The target was an AsnC family transcriptional regulator from Paracoccaceae.

Target sequence: MHCVFVQFRCTPGKTYEVARAIYDREIVSELFSTSGDWDLIAKVYIPADEDVGHYLSENLFGVPDIVRTLTTMTFKAF

Starting binder sequence: GPEERAALVRRLAERVVAQILRDPDKRARAAKKKTLAERVRFLRNVVFELLEKNFPEARELTDEEAERVLELVAERIGELLAQ

Structure prediction before any mutation:
Amino acid sequence: MHCVFVQFRCTPGKTYEVARAIYDREIVSELFSTSGDWDLIAKVYIPADEDVGHYLSENLFGVPDIVRTLTTMTFKAF
Amino acid sequence: GPEERAALVRRLAERVVAQILRDPDKRARAAKKKTLAERVRFLRNVVFELLEKNFPEARELTDEEAERVLELVAERIGELLAQ
Repeated sequence: MHCVFVQFRCTPGKTYEVARAIYDREIVSELFSTSGDWDLIAKVYIPADEDVGHYLSENLFGVPDIVRTLTTMTFKAF
Repeated sequence: GPEERAALVRRLAERVVAQILRDPDKRARAAKKKTLAERVRFLRNVVFELLEKNFPEARELTDEEAERVLELVAERIGELLAQ
């Protein structure tokens, strides 16, 4: 299985709407608002036999008002 | 051995089911899923987060065993919510 983190930059003033829409897609384990250059970070578990980019595009990146994303792959939990 | 691992997987699944059903939002969302596949997709992130945060013994599970926990949870929730 893949565990990835996705950071989101949202249209100004839309972060809560975006967060609710992401949560309602029902594919994130945790979702937080963040300070700095990004507005949200999500932790996502993805089936090992899925392409990470396709999975995220199919299930998450269609939410309105997402301006940019950054996906960080993980390899080992300590 | 293998029987001990299967028993662990089954016990974890039962405990995870109980935690999920105590969450009204998760319970309501699970109730809307009509197939096992839909429940597995919805529950993947719920189950794996619970295993990581609440069940230290789950750190020993292989990926295959963790997937089996998810399958058992999705099956059992489907049974309980169909009633």

All structures and binding changes described here were computed predictions, and none was measured in the lab.

The first step made Arg29Glu + Leu36Ile + Pro56Ala in the starting binder, and predicted binding got far worse. Arg29, in the binder's second helix, had rested against the target's Tyr23 and formed salt bridges with its Asp24 and Glu26, whereas Leu36 and Pro56 had no consistent target contact. The variant could not be placed reliably on the target. Setting a negative charge beside acidic residues was the likeliest cause, though the changes were not separated. The starting design remained the incumbent, the best so far.

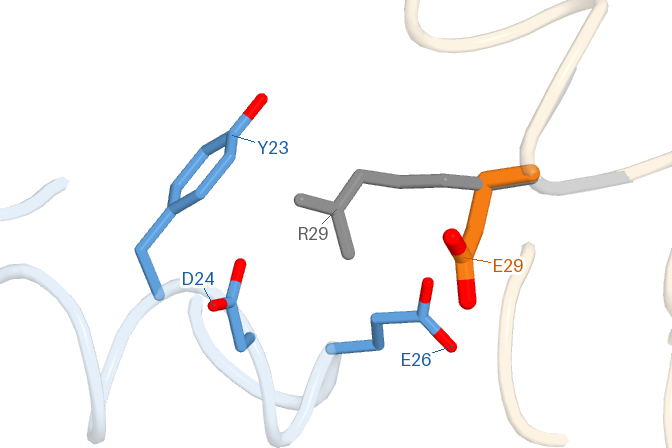
Arg29Glu, overlaid on the earlier design's pose near the target's Tyr23, Asp24 and Glu26, with the old side chain gray, the new one orange and target residues blue. Only one of the repeated predictions is pictured each time, with dashes for its possible hydrogen bonds; a bond that most other predictions lack is treated as absent in the text.

The next step tried Phe48Met, and its consequence for complex formation was a large predicted gain. In the binder's third helix, methionine lay against the target's Met1 and Tyr45, just as phenylalanine had. Its flexible side chain may have fitted that surface better than a rigid ring. The gain came even though the binder's Glu49 lost its salt bridge to the target's Lys43. This variant became the incumbent.

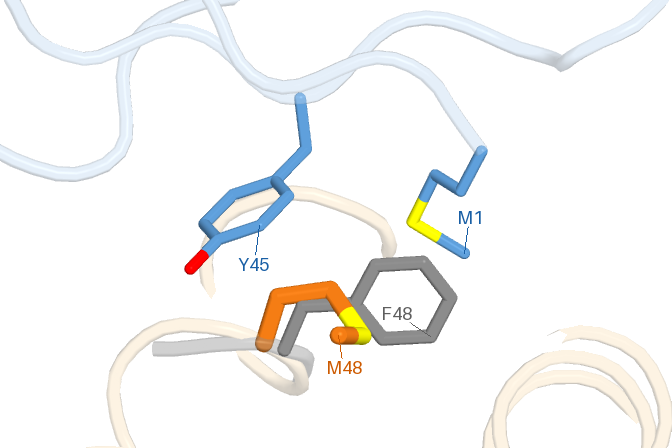
Phe48Met beside the target's Met1 and Tyr45.

The Arg41Glu mutant was classed as lowering predicted affinity. Arg41, also in the third helix, had hydrogen-bonded to the target's Asn59, while glutamate only grazed the target's Pro47 and Tyr55. The binder's Asp63 also lost its hydrogen bond to the backbone of the target's Met1. Glutamate probably lacked the reach and the hydrogen-bond donors to replace arginine, and the change was dropped.

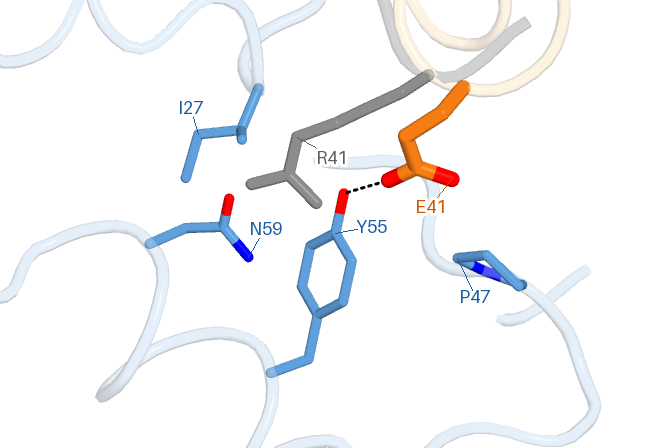
Arg41Glu with the target's Ile27, Pro47, Tyr55 and Asn59.

When it came to Glu67Asp, modelled binding got worse. This position in the binder's fourth helix only brushed the target's Met1, both before and after. The change kept the charge and shortened the side chain, and the contacts offered no explanation for the loss. Glu67 stayed.

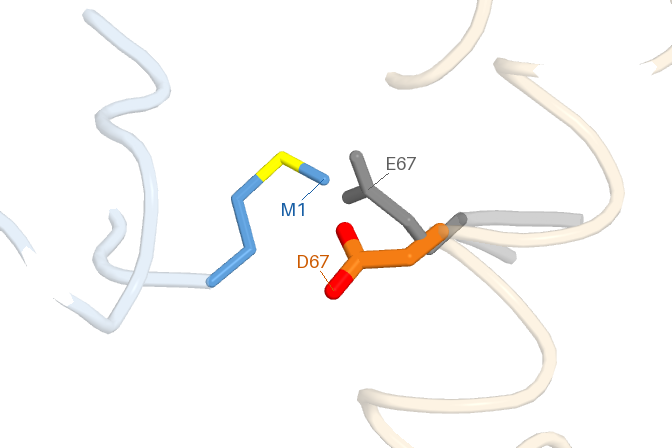
Glu67Asp near the target's Met1.

For Met48Val, the consequence was a large loss in predicted binding. Valine still sat against the target's Met1 and Tyr45, so the partners alone did not account for the result. It is shorter than methionine, branches close to the backbone and is less comfortable in a helix, so it may have filled the space poorly. The incumbent kept Met48.

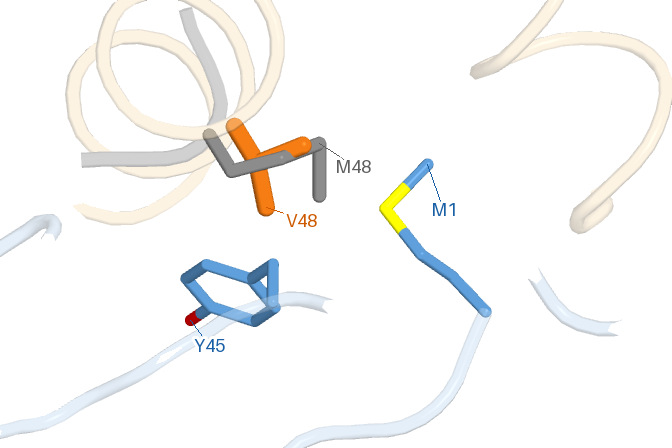
Met48Val against the target's Met1 and Tyr45.

The triple mutant Arg44Met + Glu49Lys + Asp63Ser was predicted to be affinity-reducing. Met44 kept arginine's packing against the target's Met1, Tyr45, Ile46 and Pro47. Lys49 removed a negative charge from beside the target's Glu30, while Ser63 gave up the hydrogen bond to the target's Met1 backbone.

The binder also shifted on the target. Its Lys26 and Arg41 gained salt bridges to the target's Glu26 and Glu50, respectively, but its Arg29 lost those to Asp24 and Glu26, and its Asp25 let go of Tyr23. The new contacts apparently did not make up for the old, and none of the changes was kept.

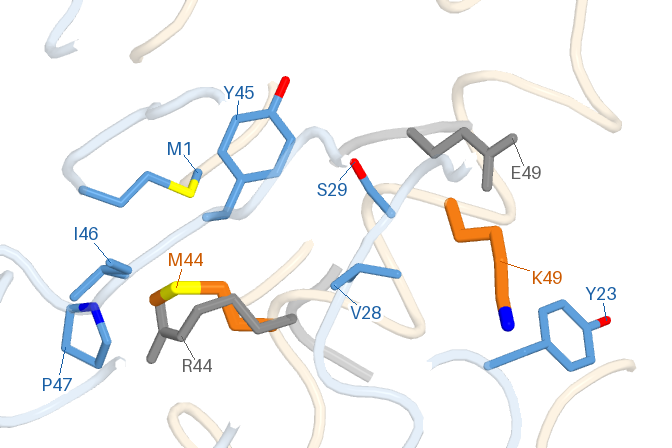
Arg44Met + Glu49Lys with the target's Met1, Ser29, Tyr45, Ile46 and Pro47.

With Arg41Pro, predicted binding got much worse. The hydrogen bond to the target's Asn59 vanished, and proline made only glancing contact with its Glu26 and Tyr55. The binder's Arg29 also lost its salt bridge to the target's Asp24. Proline cannot donate a backbone hydrogen bond and tends to distort helices, which may be why it cost more than glutamate had. The incumbent stood.

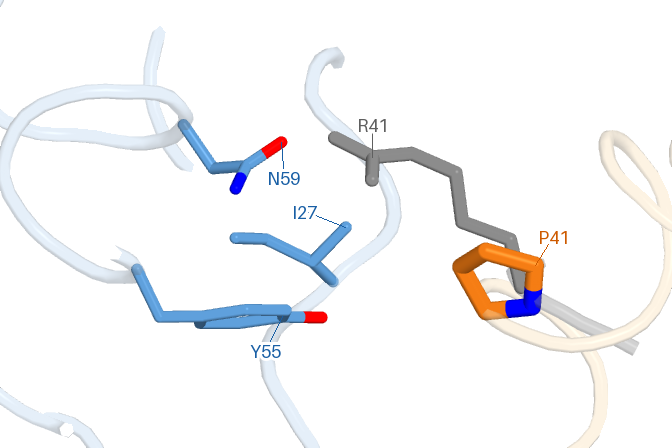
Arg41Pro near the target's Ile27, Tyr55 and Asn59.

The consequence of Asn45Ser for the modelled complex was a large loss. From the binder's third helix, Asn45 had hydrogen-bonded to the backbone of the target's Ile27, Ser29 and Tyr45, and had nestled against those residues and Val28. Serine retained only the bond to Ile27 and some packing on Ser29. An asparagine amide can donate and accept hydrogen bonds at once, and a short hydroxyl probably could not span the same backbone groups. A restored salt bridge from the binder's Glu49 to the target's Lys43 did not rescue the variant, so Asn45 stayed.

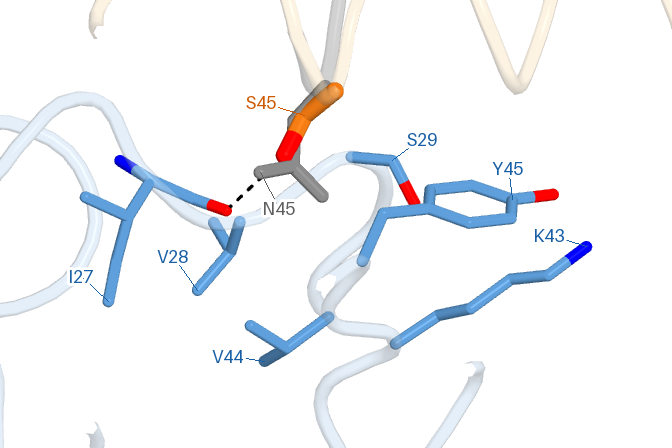
Asn45Ser with the target's Ile27, Val28, Ser29 and Tyr45.

The mutant Glu3Ala + Met48Phe + Lys53Phe was classed as strongly affinity-reducing in the prediction, and no dependable pose emerged. Glu3 had made no lasting target contact. Met48Phe undid the earlier gain, and Lys53Phe removed the charge that had paired with the target's Glu30. Either could have contributed, although the starting design had held a pose with Phe48. The set was discarded.

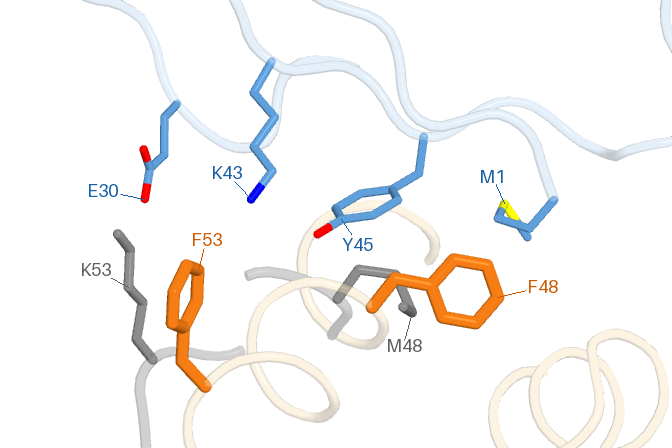
Met48Phe + Lys53Phe with the target's Met1, Glu30, Lys43 and Tyr45.

As for Arg44Trp, predicted binding got worse. Tryptophan covered the same target residues as arginine, namely Met1, Tyr45, Ile46 and Pro47, and added a hydrogen bond to the Tyr45 backbone. The binder's Glu49 again paired with the target's Lys43, but the binder's Asn45 lost its bond to the target's Ser29 backbone. The bulky ring may have disturbed its neighbor's fit. Arg44 was retained.

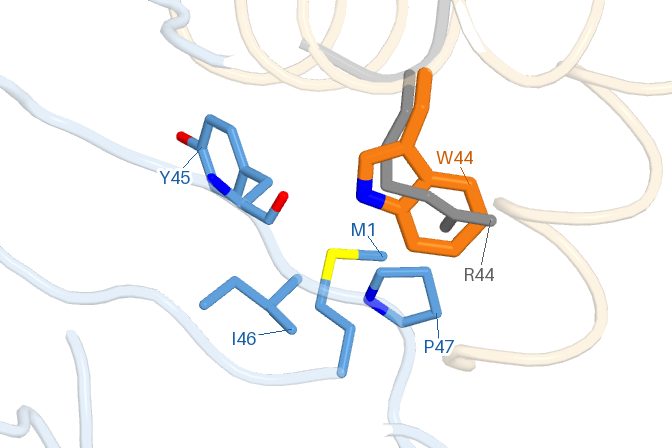
Arg44Trp against the target's Met1, Tyr45, Ile46 and Pro47.

The next step tried Arg44Met alone, and the consequence was a large predicted loss. Arginine had packed along the target's Met1 and its Tyr45 to Pro47 stretch, but with methionine the binder found no convincing placement. A greasy chain without arginine's charged tip seemed insufficient here. Why the same change had done less harm in the earlier triple mutant was unclear. The incumbent was unchanged.

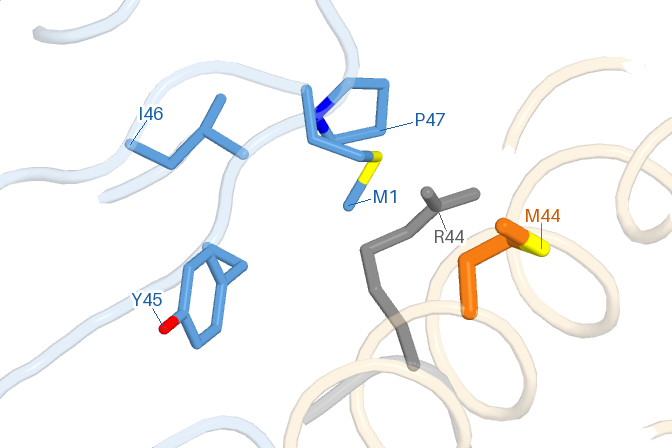
Arg44Met with the target's Met1, Tyr45, Ile46 and Pro47.

Arg29Glu + Glu49Val + Val69Ile fell among the mutants with sharply reduced predicted affinity, and its position on the target was uncertain. Glu49 had lain against the target's Ser29 and Glu30, while Val69 had no regular contact. As in the first step, the arginine paired with the target's Asp24 and Glu26 became an acid, making charge repulsion a plausible but unisolated cause. Nothing was carried forward.

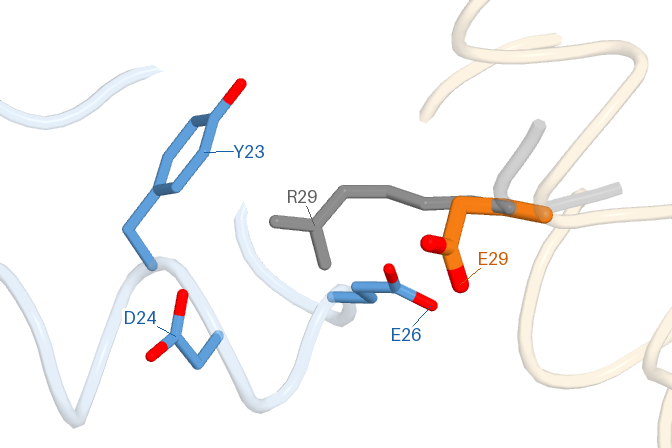
Arg29Glu near the target's Tyr23, Asp24 and Glu26.

When it came to Phe42Tyr, predicted binding got better. Both rings packed against the target's Glu26 from the binder's third helix, and no new hydrogen bond appeared, so the contacts left the gain unexplained. A ring with a polar hydroxyl may simply have suited the charged surroundings better. Tyr42 joined Met48 in the new incumbent.

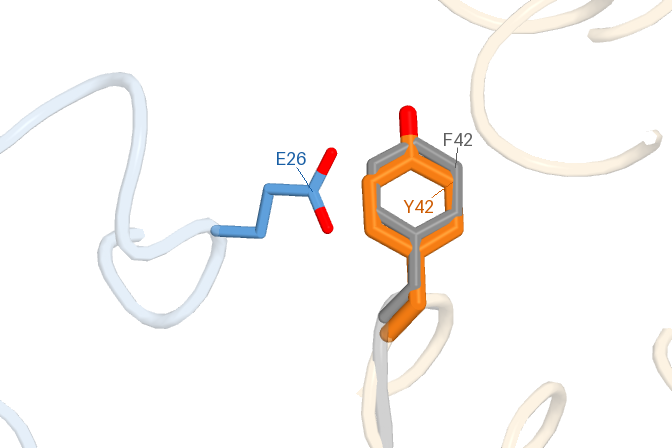
Phe42Tyr beside the target's Glu26.

For Tyr42Ser + Asp63Met + Glu67Asp, the computed consequence was a loss. Ser42 still touched the target's Glu26, though with no ring to offer. Met63 packed against the target's Met1, and Asp67 traded packing on that residue for a hydrogen bond to its backbone. Meanwhile, the binder's Arg59 lost a hydrogen bond to the backbone of the target's Phe78. Glu67Asp had already been unfavorable alone, but the blame here could not be divided. The incumbent stayed.

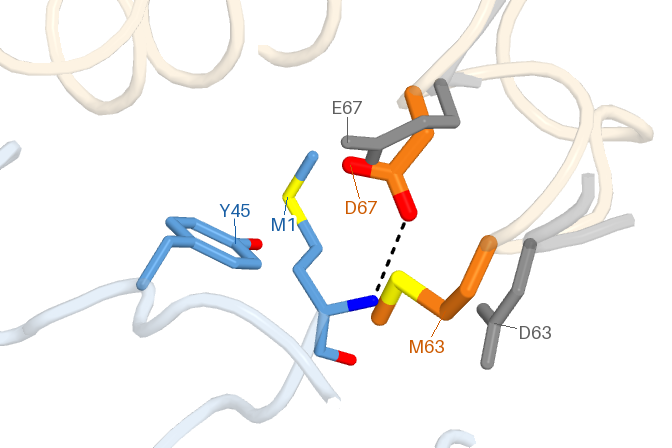
Asp63Met + Glu67Asp with the target's Met1 and Tyr45.

The mutant Arg29Glu + Tyr42Phe + Ala66Ile was predicted to reduce affinity greatly, and it yielded no trustworthy pose. It reversed the charge facing the target's Asp24 and Glu26, removed the favorable hydroxyl at binder position 42, and enlarged a residue that had only skimmed the target's Met1. Every variant carrying Glu29 had now lost its pose, which pointed to repulsion, although that change always came with others. This set was also dropped.

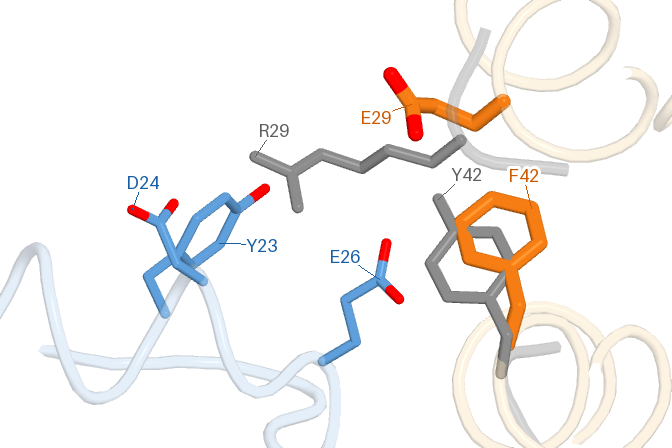
Arg29Glu + Tyr42Phe near the target's Tyr23, Asp24 and Glu26.

With Glu49Asn + Glu52Asp + Lys53His, modelled binding got far better. All three positions lay along the binder's third helix. Glu49 had merely rested on the target's Ser29, whereas Asn49 hydrogen-bonded to its backbone. Asp52 kept the salt bridge to the target's Lys43 and the hydrogen bond to its Tyr45, but no longer held a negative charge close to its Glu30. His53 replaced lysine's salt bridge to Glu30 with a hydrogen bond and packing.

Shorter polar side chains and less crowding of acids probably suited this patch, though no single change could be credited. The gain came despite the loss of the bond from the binder's Arg59 to the target's Phe78 backbone. All three changes entered the incumbent.

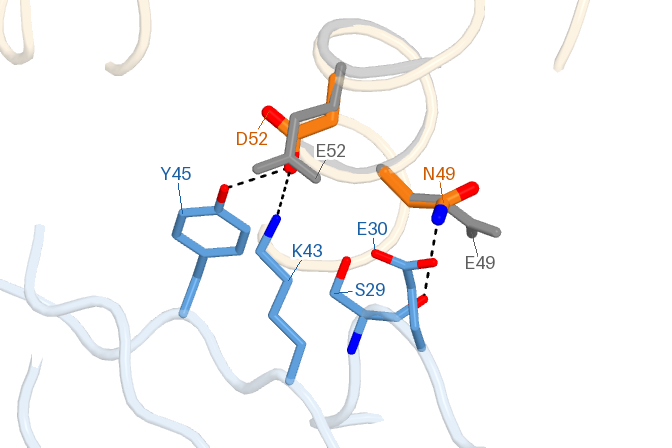
Glu52Asp + Glu49Asn with the target's Ser29, Glu30, Lys43 and Tyr45.

The consequence of Arg41Met for predicted complex formation was a loss. Methionine made only faint contact with the target's Glu26 and could not reproduce the hydrogen bond to its Asn59. Glutamate and proline had forfeited the same bond, which suggested that this position needed a long hydrogen-bond donor. Arg41 stayed.

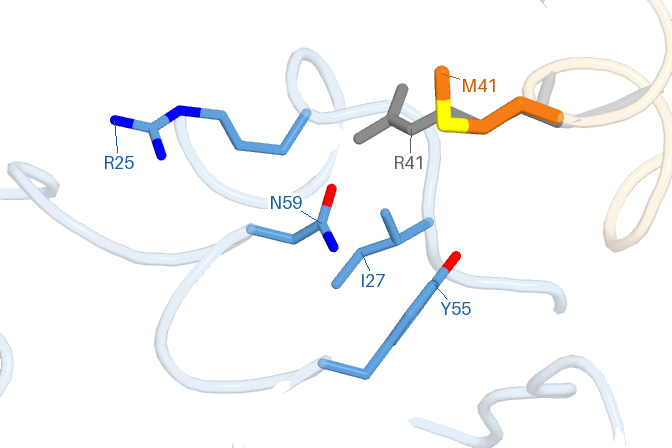
Arg41Met near the target's Ile27, Tyr55 and Asn59.

The Arg29Ser mutant was classed as affinity-reducing in the model. The serine hydrogen-bonded to the target's Glu26, but arginine's salt bridges to Asp24 and Glu26 and its packing on Tyr23 were gone. The binder's Asp25 also lost its bond to the target's Tyr23. This isolated change supported a role for arginine's charge and reach, and its milder cost than the Glu29 combinations was consistent with added repulsion in those. It was not kept.

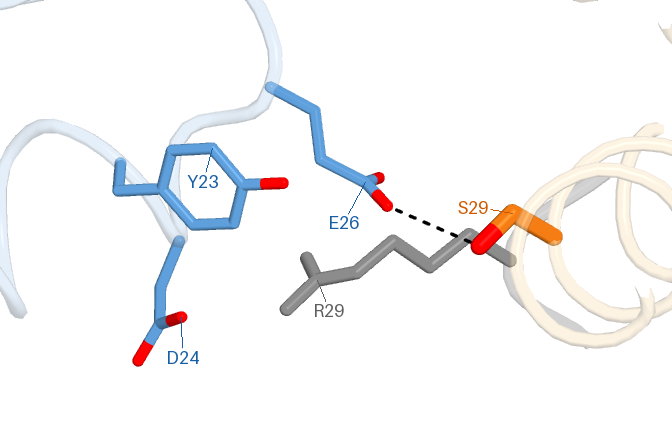
Arg29Ser with the target's Tyr23, Asp24 and Glu26.

When it came to Arg44Leu, predicted binding got worse. Leucine still lay against the target's Met1, Tyr45, Ile46 and Pro47, and the binder's Glu67 gained a hydrogen bond to the Met1 backbone. However, the binder's Asp25 and Arg29 both lost contact with the target's Tyr23. As with tryptophan and methionine, hydrophobic bulk did not replace arginine, perhaps because its length and charge helped seat the binder as a whole. The incumbent stood.

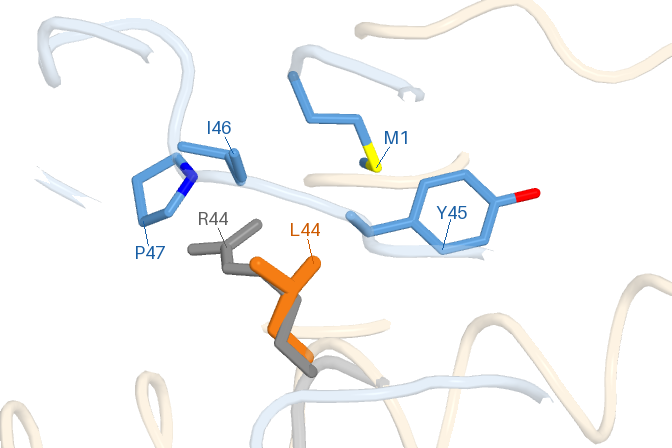
Arg44Leu against the target's Met1, Tyr45, Ile46 and Pro47.

The best design overall carried Phe42Tyr + Phe48Met + Glu49Asn + Glu52Asp + Lys53His, all in the third helix. Its interface was modelled with confidence, and it was predicted to bind far better than the starting design.

Final binder sequence: GPEERAALVRRLAERVVAQILRDPDKRARAAKKKTLAERVRYLRNVVMNLLDHNFPEARELTDEEAERVLELVAERIGELLAQ

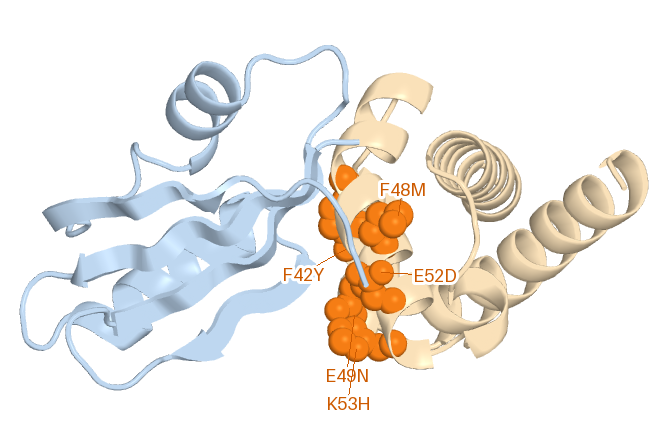
The whole final complex, with the target pale blue, the binder pale orange and the side chains that differ from the start shown as orange spheres.

Against this target, the predictions favored a helix laid along the strand residues Ser29, Glu30, Lys43 and Tyr45. At its center, binder position 45 called for an asparagine amide to engage the target's backbone. Position 48 did best with flexible methionine against the target's Met1 and Tyr45, and position 44 with arginine along Tyr45 to Pro47. Further along, the favored combination was compact and polar: Asn49 for the target's Ser29 backbone, Asp52 for its Lys43 and Tyr45, and His53 for its Glu30.

The target's acidic Asp24 and Glu26 were best met by arginine at binder position 29, with Tyr42 against Glu26. The binder's Lys33 and Asp25, never varied, also engaged the target's Glu26 and Tyr23, respectively. Arg41 was preferred for reaching the target's Asn59, and glutamate over aspartate at binder position 67.

The predictions argued against an acid at binder position 29, a shortened side chain at 45 or 48, proline at 41, and hydrophobic substitutes for the arginines at 41 and 44. They also cautioned against judging a change by one new contact, since several variants that gained a hydrogen bond or salt bridge lost ground overall.